The target was a SET domain-containing protein from Pseudomonadota. Its binding site combined hydrophobic side chains from strands, loops and short helices with several charged and polar groups.

Target sequence: MTIQSPSVYIKDTGTTKGRGAYASRPHAKGETVEACPVVLFTGSYTSIPEEVRKLLFNWGVLAHTTSGHCLALGYGSMYNHENPANMRYEADVELRLLRFVAIRDIAADEELTVNYNAVGGGHVSERDTWFTGQGVEPYAAESDA

Starting minibinder, 70 residues: MTVKELIQEVLNNHPELGLKVTDEDMDALVELFEEVKKIAGFTEYDDEDFKDYIYMLLDKAADMARAEQQ

This is the structural model for those sequences.
Amino acid sequence: MTIQSPSVYIKDTGTTKGRGAYASRPHAKGETVEACPVVLFTGSYTSIPEEVRKLLFNWGVLAHTTSGHCLALGYGSMYNHENPANMRYEADVELRLLRFVAIRDIAADEELTVNYNAVGGGHVSERDTWFTGQGVEPYAAESDA
Amino acid sequence: MTVKELIQEVLNNHPELGLKVTDEDMDALVELFEEVKKIAGFTEYDDEDFKDYIYMLLDKAADMARAEQQ
Repeated sequence: MTIQSPSVYIKDTGTTKGRGAYASRPHAKGETVEACPVVLFTGSYTSIPEEVRKLLFNWGVLAHTTSGHCLALGYGSMYNHENPANMRYEADVELRLLRFVAIRDIAADEELTVNYNAVGGGHVSERDTWFTGQGVEPYAAESDA
Repeated sequence: MTVKELIQEVLNNHPELGLKVTDEDMDALVELFEEVKKIAGFTEYDDEDFKDYIYMLLDKAADMARAEQQ
């Protein structure tokens, strides 16, 4: 296994997002920022608290295989939402990894983000049910109030 | 310490997380973090690091849940 420690650090964003993951060095467009081993969860998924289930990625969709969810290790579950984001993610089924890939040049000390609105994370969403693309704000509860 | 004990310690030390963890939820969390421990390679000598990782994940889950519920 050739997984390397990523050039990522955790810092308080100073926003209601809480902590975020930041680049410790520049990353070029197309660069793999982190390759995360995954824990595949096929057992008692529905007994996991709903709040914790939100950390899981849809491995079945990502891997184009049987249904299932995964927890991305390393910093893979720490990347906050942004629309547009600066990373996408994809499954490496053979190595059981989730790769986070820069979709534009990323400067050192820039926050590393994915778009939570769609599996794969790299698209601009028309509807932002998590955070806005102009300023990073927490996803508001859907109370329709 | 066992995985259950580490999870419980994180929850006890961080009531601000506001997570509602029943006994059934705890059993599922133990199963999940046992797999995390195995795959990430945490050992009995890494309990503080593992506990920090558990906290980081649960803190993130709580933030996401609050954002979604508002």

The binder engaged mainly through two helices. From helix 2, D25, L29, L32, E35, V36 and I39 covered target V39, F41, P49, V52 and L73. From helix 3, M56, L57, K60 and A61 gathered around target L55 and M78, while D59 and E68 formed salt bridges with target R19 and K54, respectively. The structures and binding effects described here, however plausible, were computed and not measured.

## Variant 1: A61I

The first change was A61I, in helix 3. Relative to the parent sequence, predicted affinity was lowered. Alanine had rested against target L55, and isoleucine reached E51 and V52 as well. However, binder L19 lost its packing on target E51, and binder Y53 lost its hydrogen bond to the backbone of target G74. The branched side chain may have been too bulky here. A61 was retained.

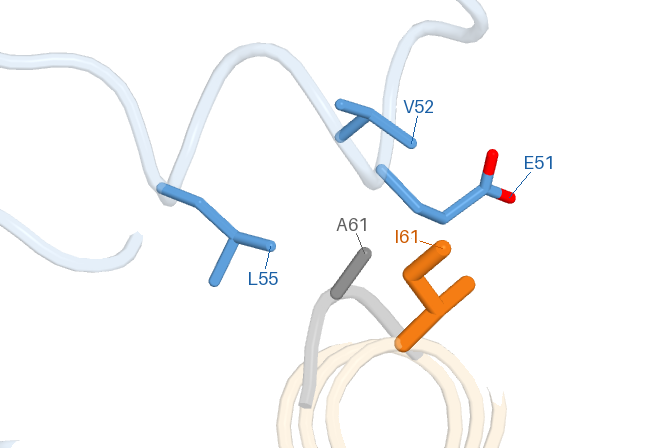
A61I beside target E51, V52 and L55, with the old side chain in gray, the new one in orange and target residues in blue. Only one of the repeated predictions is pictured each time, with dashes for its possible hydrogen bonds; the text goes by what most predictions agree on, which may be fewer bonds.

## Variant 2: Y53F, L57F

The binder with Y53F and L57F was predicted to underperform the parent sequence by a wide margin. In the parent's helix 3, Y53 hydrogen-bonded to the backbone of target G74 and L57 lay against target L55. The changes removed a hydroxyl and added a rigid ring, but the variant could not be placed reliably, so its contacts offered no explanation. Both were discarded.

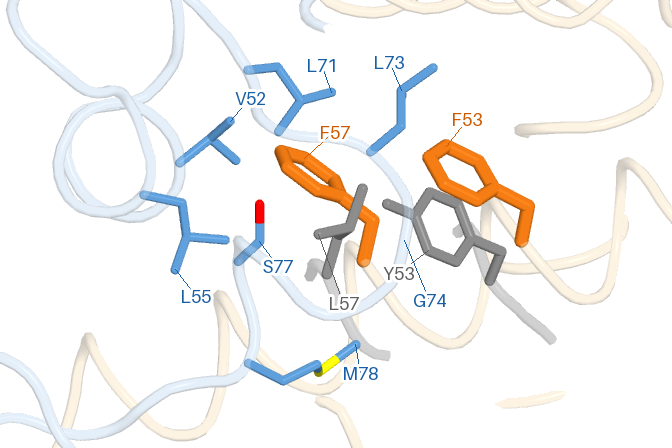
Y53F and L57F with target L55, L71, L73, G74 and M78.

## Variant 3: A65S

The modelled interaction between the target and the A65S variant was essentially unaffected. Alanine and serine alike only grazed target E51 and K54 from helix 3, and the added hydroxyl found no steady partner there. The parent sequence stood.

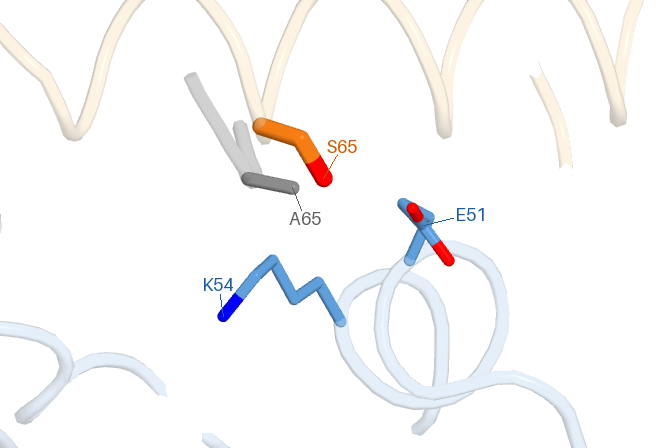
A65S near target E51 and K54.

## Variant 4: D25S, A65V, E68K, Q70L

Against the parent sequence, the variant with D25S, A65V, E68K and Q70L roughly tied on predicted affinity. Binder S25 kept the contact with target P49, V65 settled against target E51 and K54, and binder E24 gained a hydrogen bond to target S47. Reversing the charge at position 68 removed the salt bridge to target K54, leaving the new lysine brushing V136 and P138. Position 70 made no lasting contact in either form. Gains and losses may have cancelled, and nothing was carried forward.

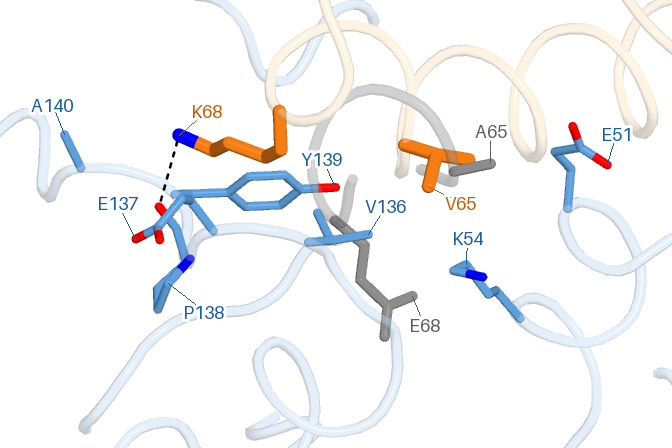
E68K and A65V near target E51, K54, V136 and P138, with the old binder superimposed on the new pose.

## Variant 5: L57N, A67V, Q69R, Q70E

With L57N, A67V, Q69R and Q70E, predicted affinity fell far below that of the parent sequence. No trustworthy binding mode emerged. Of the replaced residues, only L57 had held a steady contact, with target L55. A polar amide at that hydrophobic spot was the likeliest cause, though it was not tested alone. The changes were dropped.

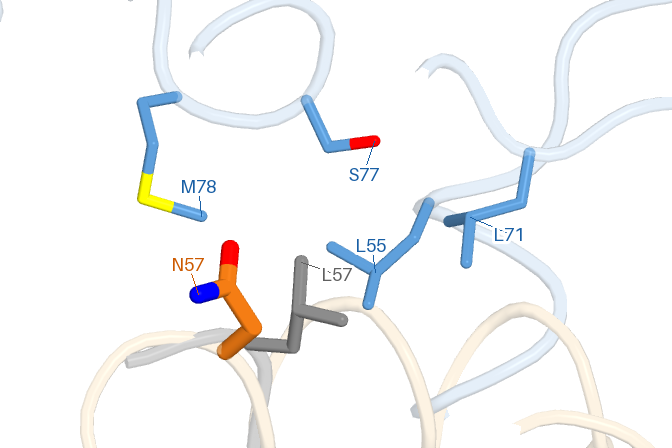
L57N among target L55, L71, S77 and M78, with the variant overlaid on the parent's pose.

## Variant 6: A61G, A65E

The binder with A61G and A65E approximately matched the parent sequence in computed affinity. Glycine gave up alanine's packing on target L55 and only skimmed the surface. Glutamate at 65 made fuller contact with target E51 and K54, forming a salt bridge with the latter, but also approached the like charge of target E50. These effects plausibly offset one another, and the parent was kept.

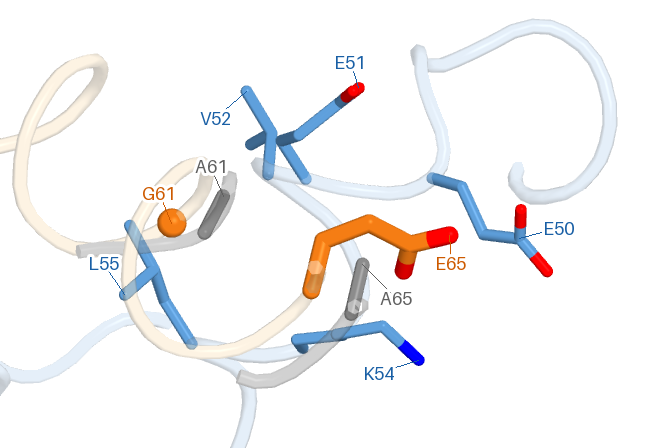
A61G and A65E with target E50, E51, K54 and L55.

## Variant 7: I39Q

The predicted interaction with the target benefited from I39Q, in helix 2. Isoleucine had lain against target V39 and L73. Glutamine packed against target V39 and L40 and hydrogen-bonded to the L40 backbone and to R96. Its amide apparently satisfied polar groups on these strands that a hydrocarbon could not.

Elsewhere, binder E31, L32 and M64 gained contact with target F41, L71 and L55, respectively. Binder E35 and V36 lost their packing on target V39 and L73, and binder Y53 lost its hydrogen bond to target G74. This variant became the parent sequence.

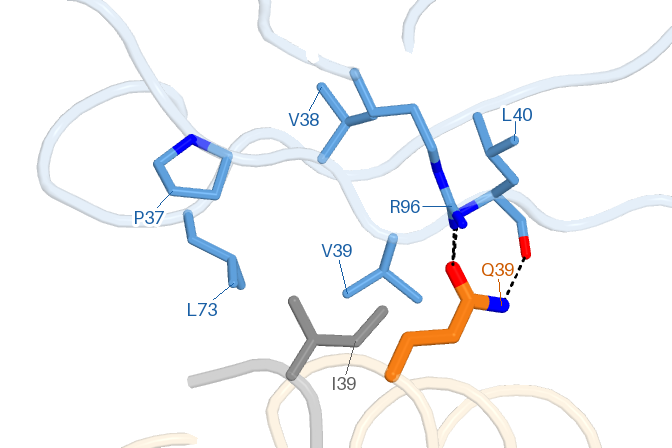
I39Q with target V39, L40, L73 and R96.

## Variant 8: L57T, A67I

Against the new parent sequence, the variant with L57T and A67I lost heavily on predicted affinity. L57 had packed against target L55 and L71, whereas the shorter threonine hardly reached L55. Isoleucine at 67 firmed up faint contacts with target T16, K17 and F131, and binder E68 came near the like-charged target E50. Added packing at the edge seemingly could not make up for a loss at the centre, although the changes were not separated. Neither was kept.

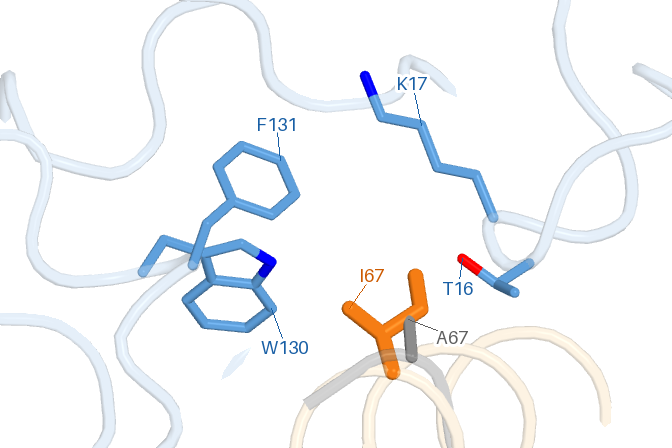
A67I beside target T16, K17, W130 and F131.

## Variant 9: L29F, Q39Y, D59E, K60V

This variant combined L29F, Q39Y, D59E and K60V. Its predicted affinity was far below the parent's, and its placement was uncertain. In the parent, L29 touched target P49 and V52, Q39 hydrogen-bonded to target L40 and R96, and D59 paired with target R19. Binder K60 lay across target L55 and M78 and hydrogen-bonded to N80 and the R19 backbone. Valine lacks lysine's reach and amino group, and the aromatic rings may have crowded helix 2, but no single change could be blamed. All were discarded.

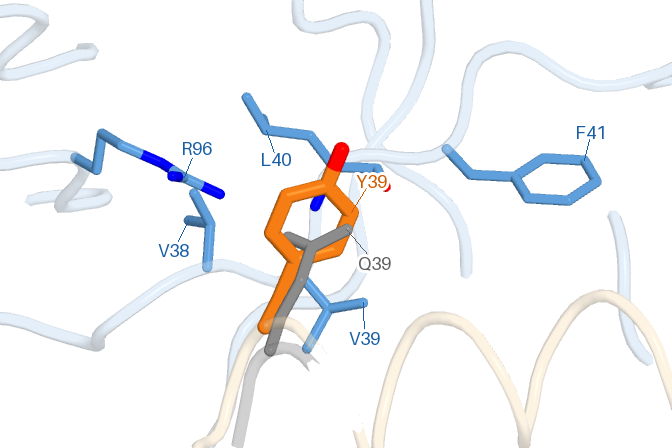
Q39Y near target V39, L40, F41 and R96, with the variant overlaid on the parent's pose.

## Variant 10: A28D, E68D

The binder with A28D and E68D was computed to fall far short of the parent sequence. Position 28 shifted from target S47 to P49, while D68 kept the salt bridge to target K54 but lost the packing. Binder D25 left target P49 and approached the like charge of E51. Binder L29 lost target V52, and binder E35 replaced E31 against target F41. This rearrangement suggested that a carboxylate at 28 unsettled helix 2, without excluding a cost from E68D. The parent stood.

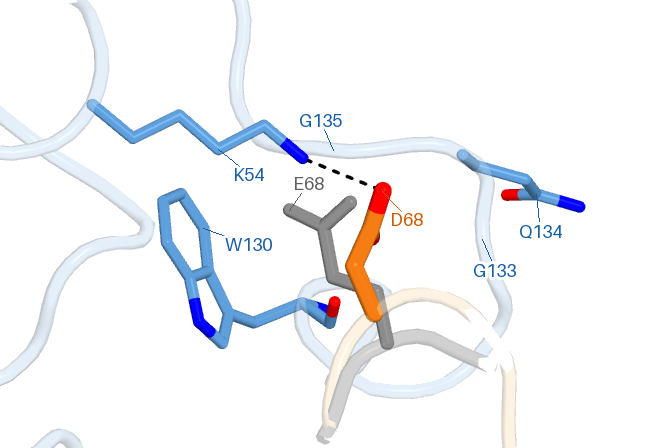
E68D with target K54, W130 and G133.

## Variant 11: L19I

The modelled interaction between the target and the L19I variant suffered. Leucine, in a binder loop, had lightly touched target E51, and isoleucine made no persistent contact. So small a difference did not readily explain the result. L19 was retained.

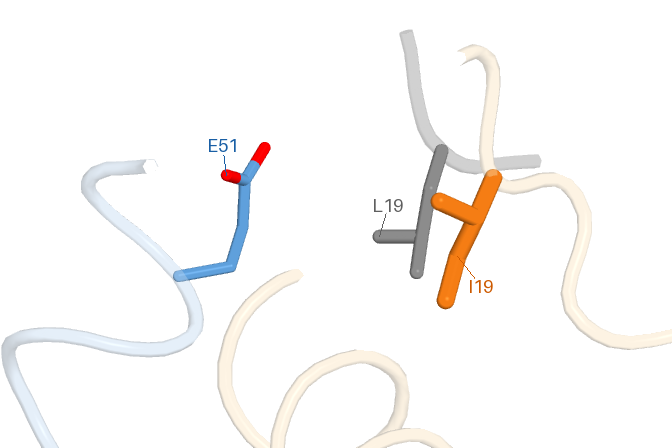
L19I and target E51.

## Variant 12: A65G

Against the parent sequence, the A65G variant lost on predicted affinity. A glancing contact with target E51 gave way to one with K54, which explained little. Serine had been tolerated here, as had valine and glutamate alongside other changes, so glycine's flexibility may have weakened this part of helix 3. A65 stayed.

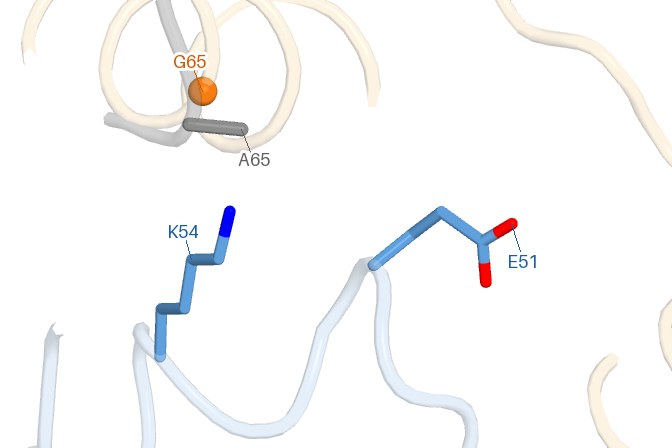
A65G near target E51 and K54.

## Variant 13: L32I, Q39I, M56F, L57R

Together, L32I, Q39I, M56F and L57R sharply lowered predicted affinity relative to the parent sequence. No dependable complex was obtained. In the parent, L32 packed against target F41 and L71, M56 against target M78, and L57 against target L55 and L71. Q39I undid an earlier gain, and L57R would have put a charge on a hydrophobic patch. Either could have contributed, as could the altered shapes at 32 and 56. None was adopted.

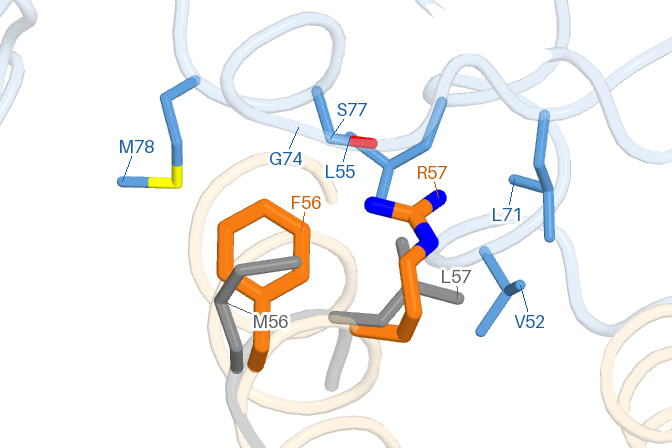
M56F and L57R among target V52, L55, L71 and M78, with the variant overlaid on the parent's pose.

## Variant 14: L19R, A67S

The binder with L19R and A67S was predicted to greatly underperform the parent sequence. Arginine turned a faint contact with target E51 into packing and a salt bridge. Serine grazed only target T16, where alanine had also brushed K17 and F131. Meanwhile binder L29, E31 and L32 lost their packing on target V52, F41 and L71, respectively. The new ion pair apparently did not compensate for a less well seated helix 2, and both changes were dropped.

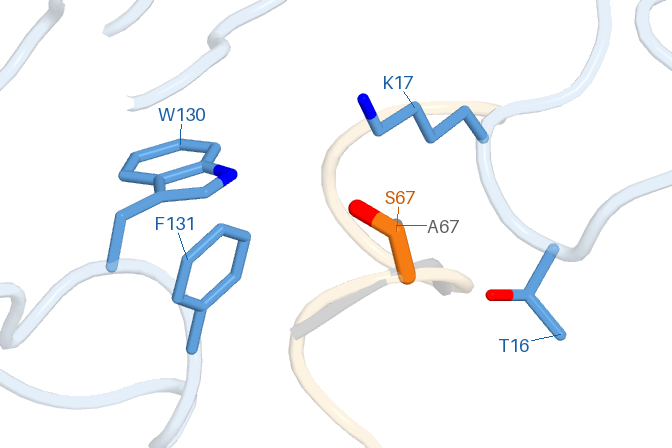
A67S beside target T16, K17, W130 and F131.

## Variant 15: A28G, E31Q, E35D, M64V

The computed interaction benefited from the combination of A28G, E31Q, E35D and M64V. Q31 kept the packing on target F41 and added a hydrogen bond to T42. Binder E35 had only skimmed target V39, L40 and F41, but the shorter D35 sat against F41 and T42 and hydrogen-bonded to both the side chain and backbone of T42. Binder K60 also gained a hydrogen bond to the backbone of target M78.

The other changes reduced contact. G28 loosened the packing on target S47, and V64 kept target K54 while giving up L55, Y116 and W130. The bonds around target T42 were a plausible source of the gain, though no change was isolated. All four entered the parent sequence.

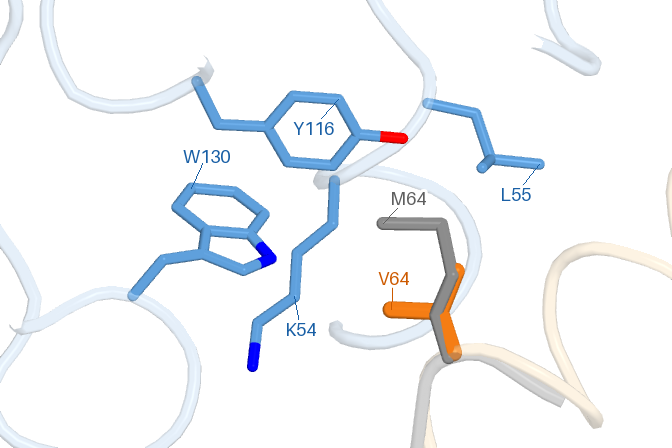
M64V with target K54, L55, Y116 and W130.

## Variant 16: D25L, E34S

Against that parent sequence, the variant with D25L and E34S won on predicted affinity. Both changes lay in helix 2. Aspartate at 25 had touched target P49, whereas leucine covered I48 as well, and binder L29 also gained contact with I48. A hydrophobic side chain probably suited this nonpolar stretch of loop better than a carboxylate. Position 34 had no stable target contact before or after, but an indirect contribution remained possible. Both changes were kept.

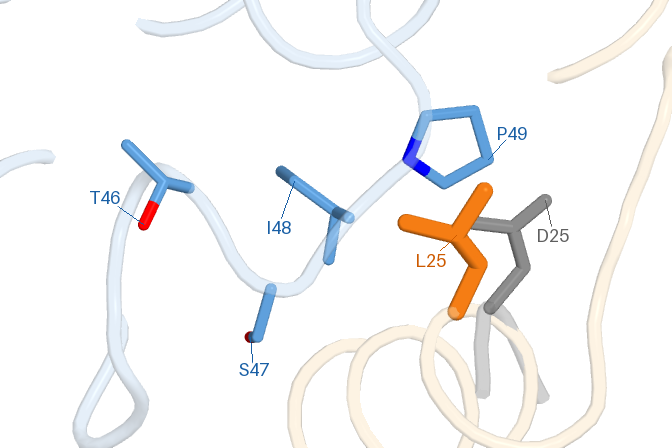
D25L beside target T46, S47, I48 and P49.

## Final design

Variant 16 was the best design overall, carrying D25L, A28G, E31Q, E34S, E35D, I39Q and M64V. It was predicted to bind far better than the starting design, with a confidently modelled interface.

Final sequence: MTVKELIQEVLNNHPELGLKVTDELMDGLVQLFSDVKKQAGFTEYDDEDFKDYIYMLLDKAADVARAEQQ

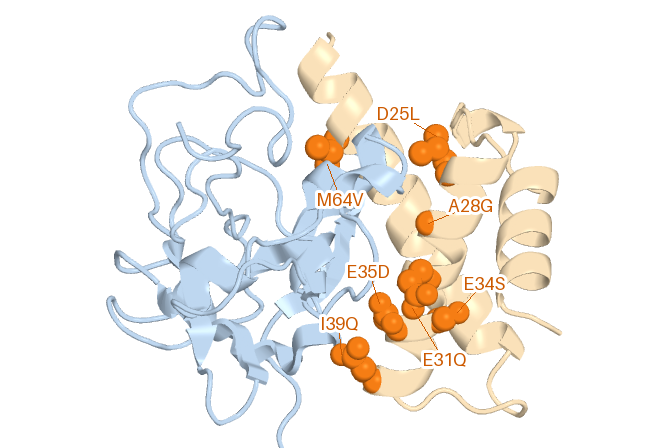
The whole final complex, with the target in pale blue, the binder in pale orange and side chains that differ from the start as orange spheres.

On helix 2, the predictions favored leucines at 25, 29 and 32, which together covered target F41, I48, P49, V52 and L71. Beside them they favored hydrogen-bonding side chains: Q31 and D35 for target T42, and Q39 for the target L40 backbone and R96. Only the gain from Q39 was shown by a single change.

On helix 3, the favored designs retained M56 against target M78, L57 against target L55 and L71, and a small residue at 61. They also kept an acidic D59 opposite target R19, and K60, whose long chain crossed target L55 and M78 to reach N80 and nearby backbone groups. Binder position 65 was more permissive, and the salt bridge from E68 could be lost without a net predicted cost in one combination.

The predictions argued against isoleucine at 61, glycine at 65 and replacing L19. Every variant that replaced L57 fared far worse, as did the one with aspartate at 28, though always in company with other changes. Extra packing or salt bridges along the rim did not suffice for a gain. Overall, the predictions favored an intact hydrophobic core extended toward target I48, bordered by polar side chains matched to target L40, T42 and R96.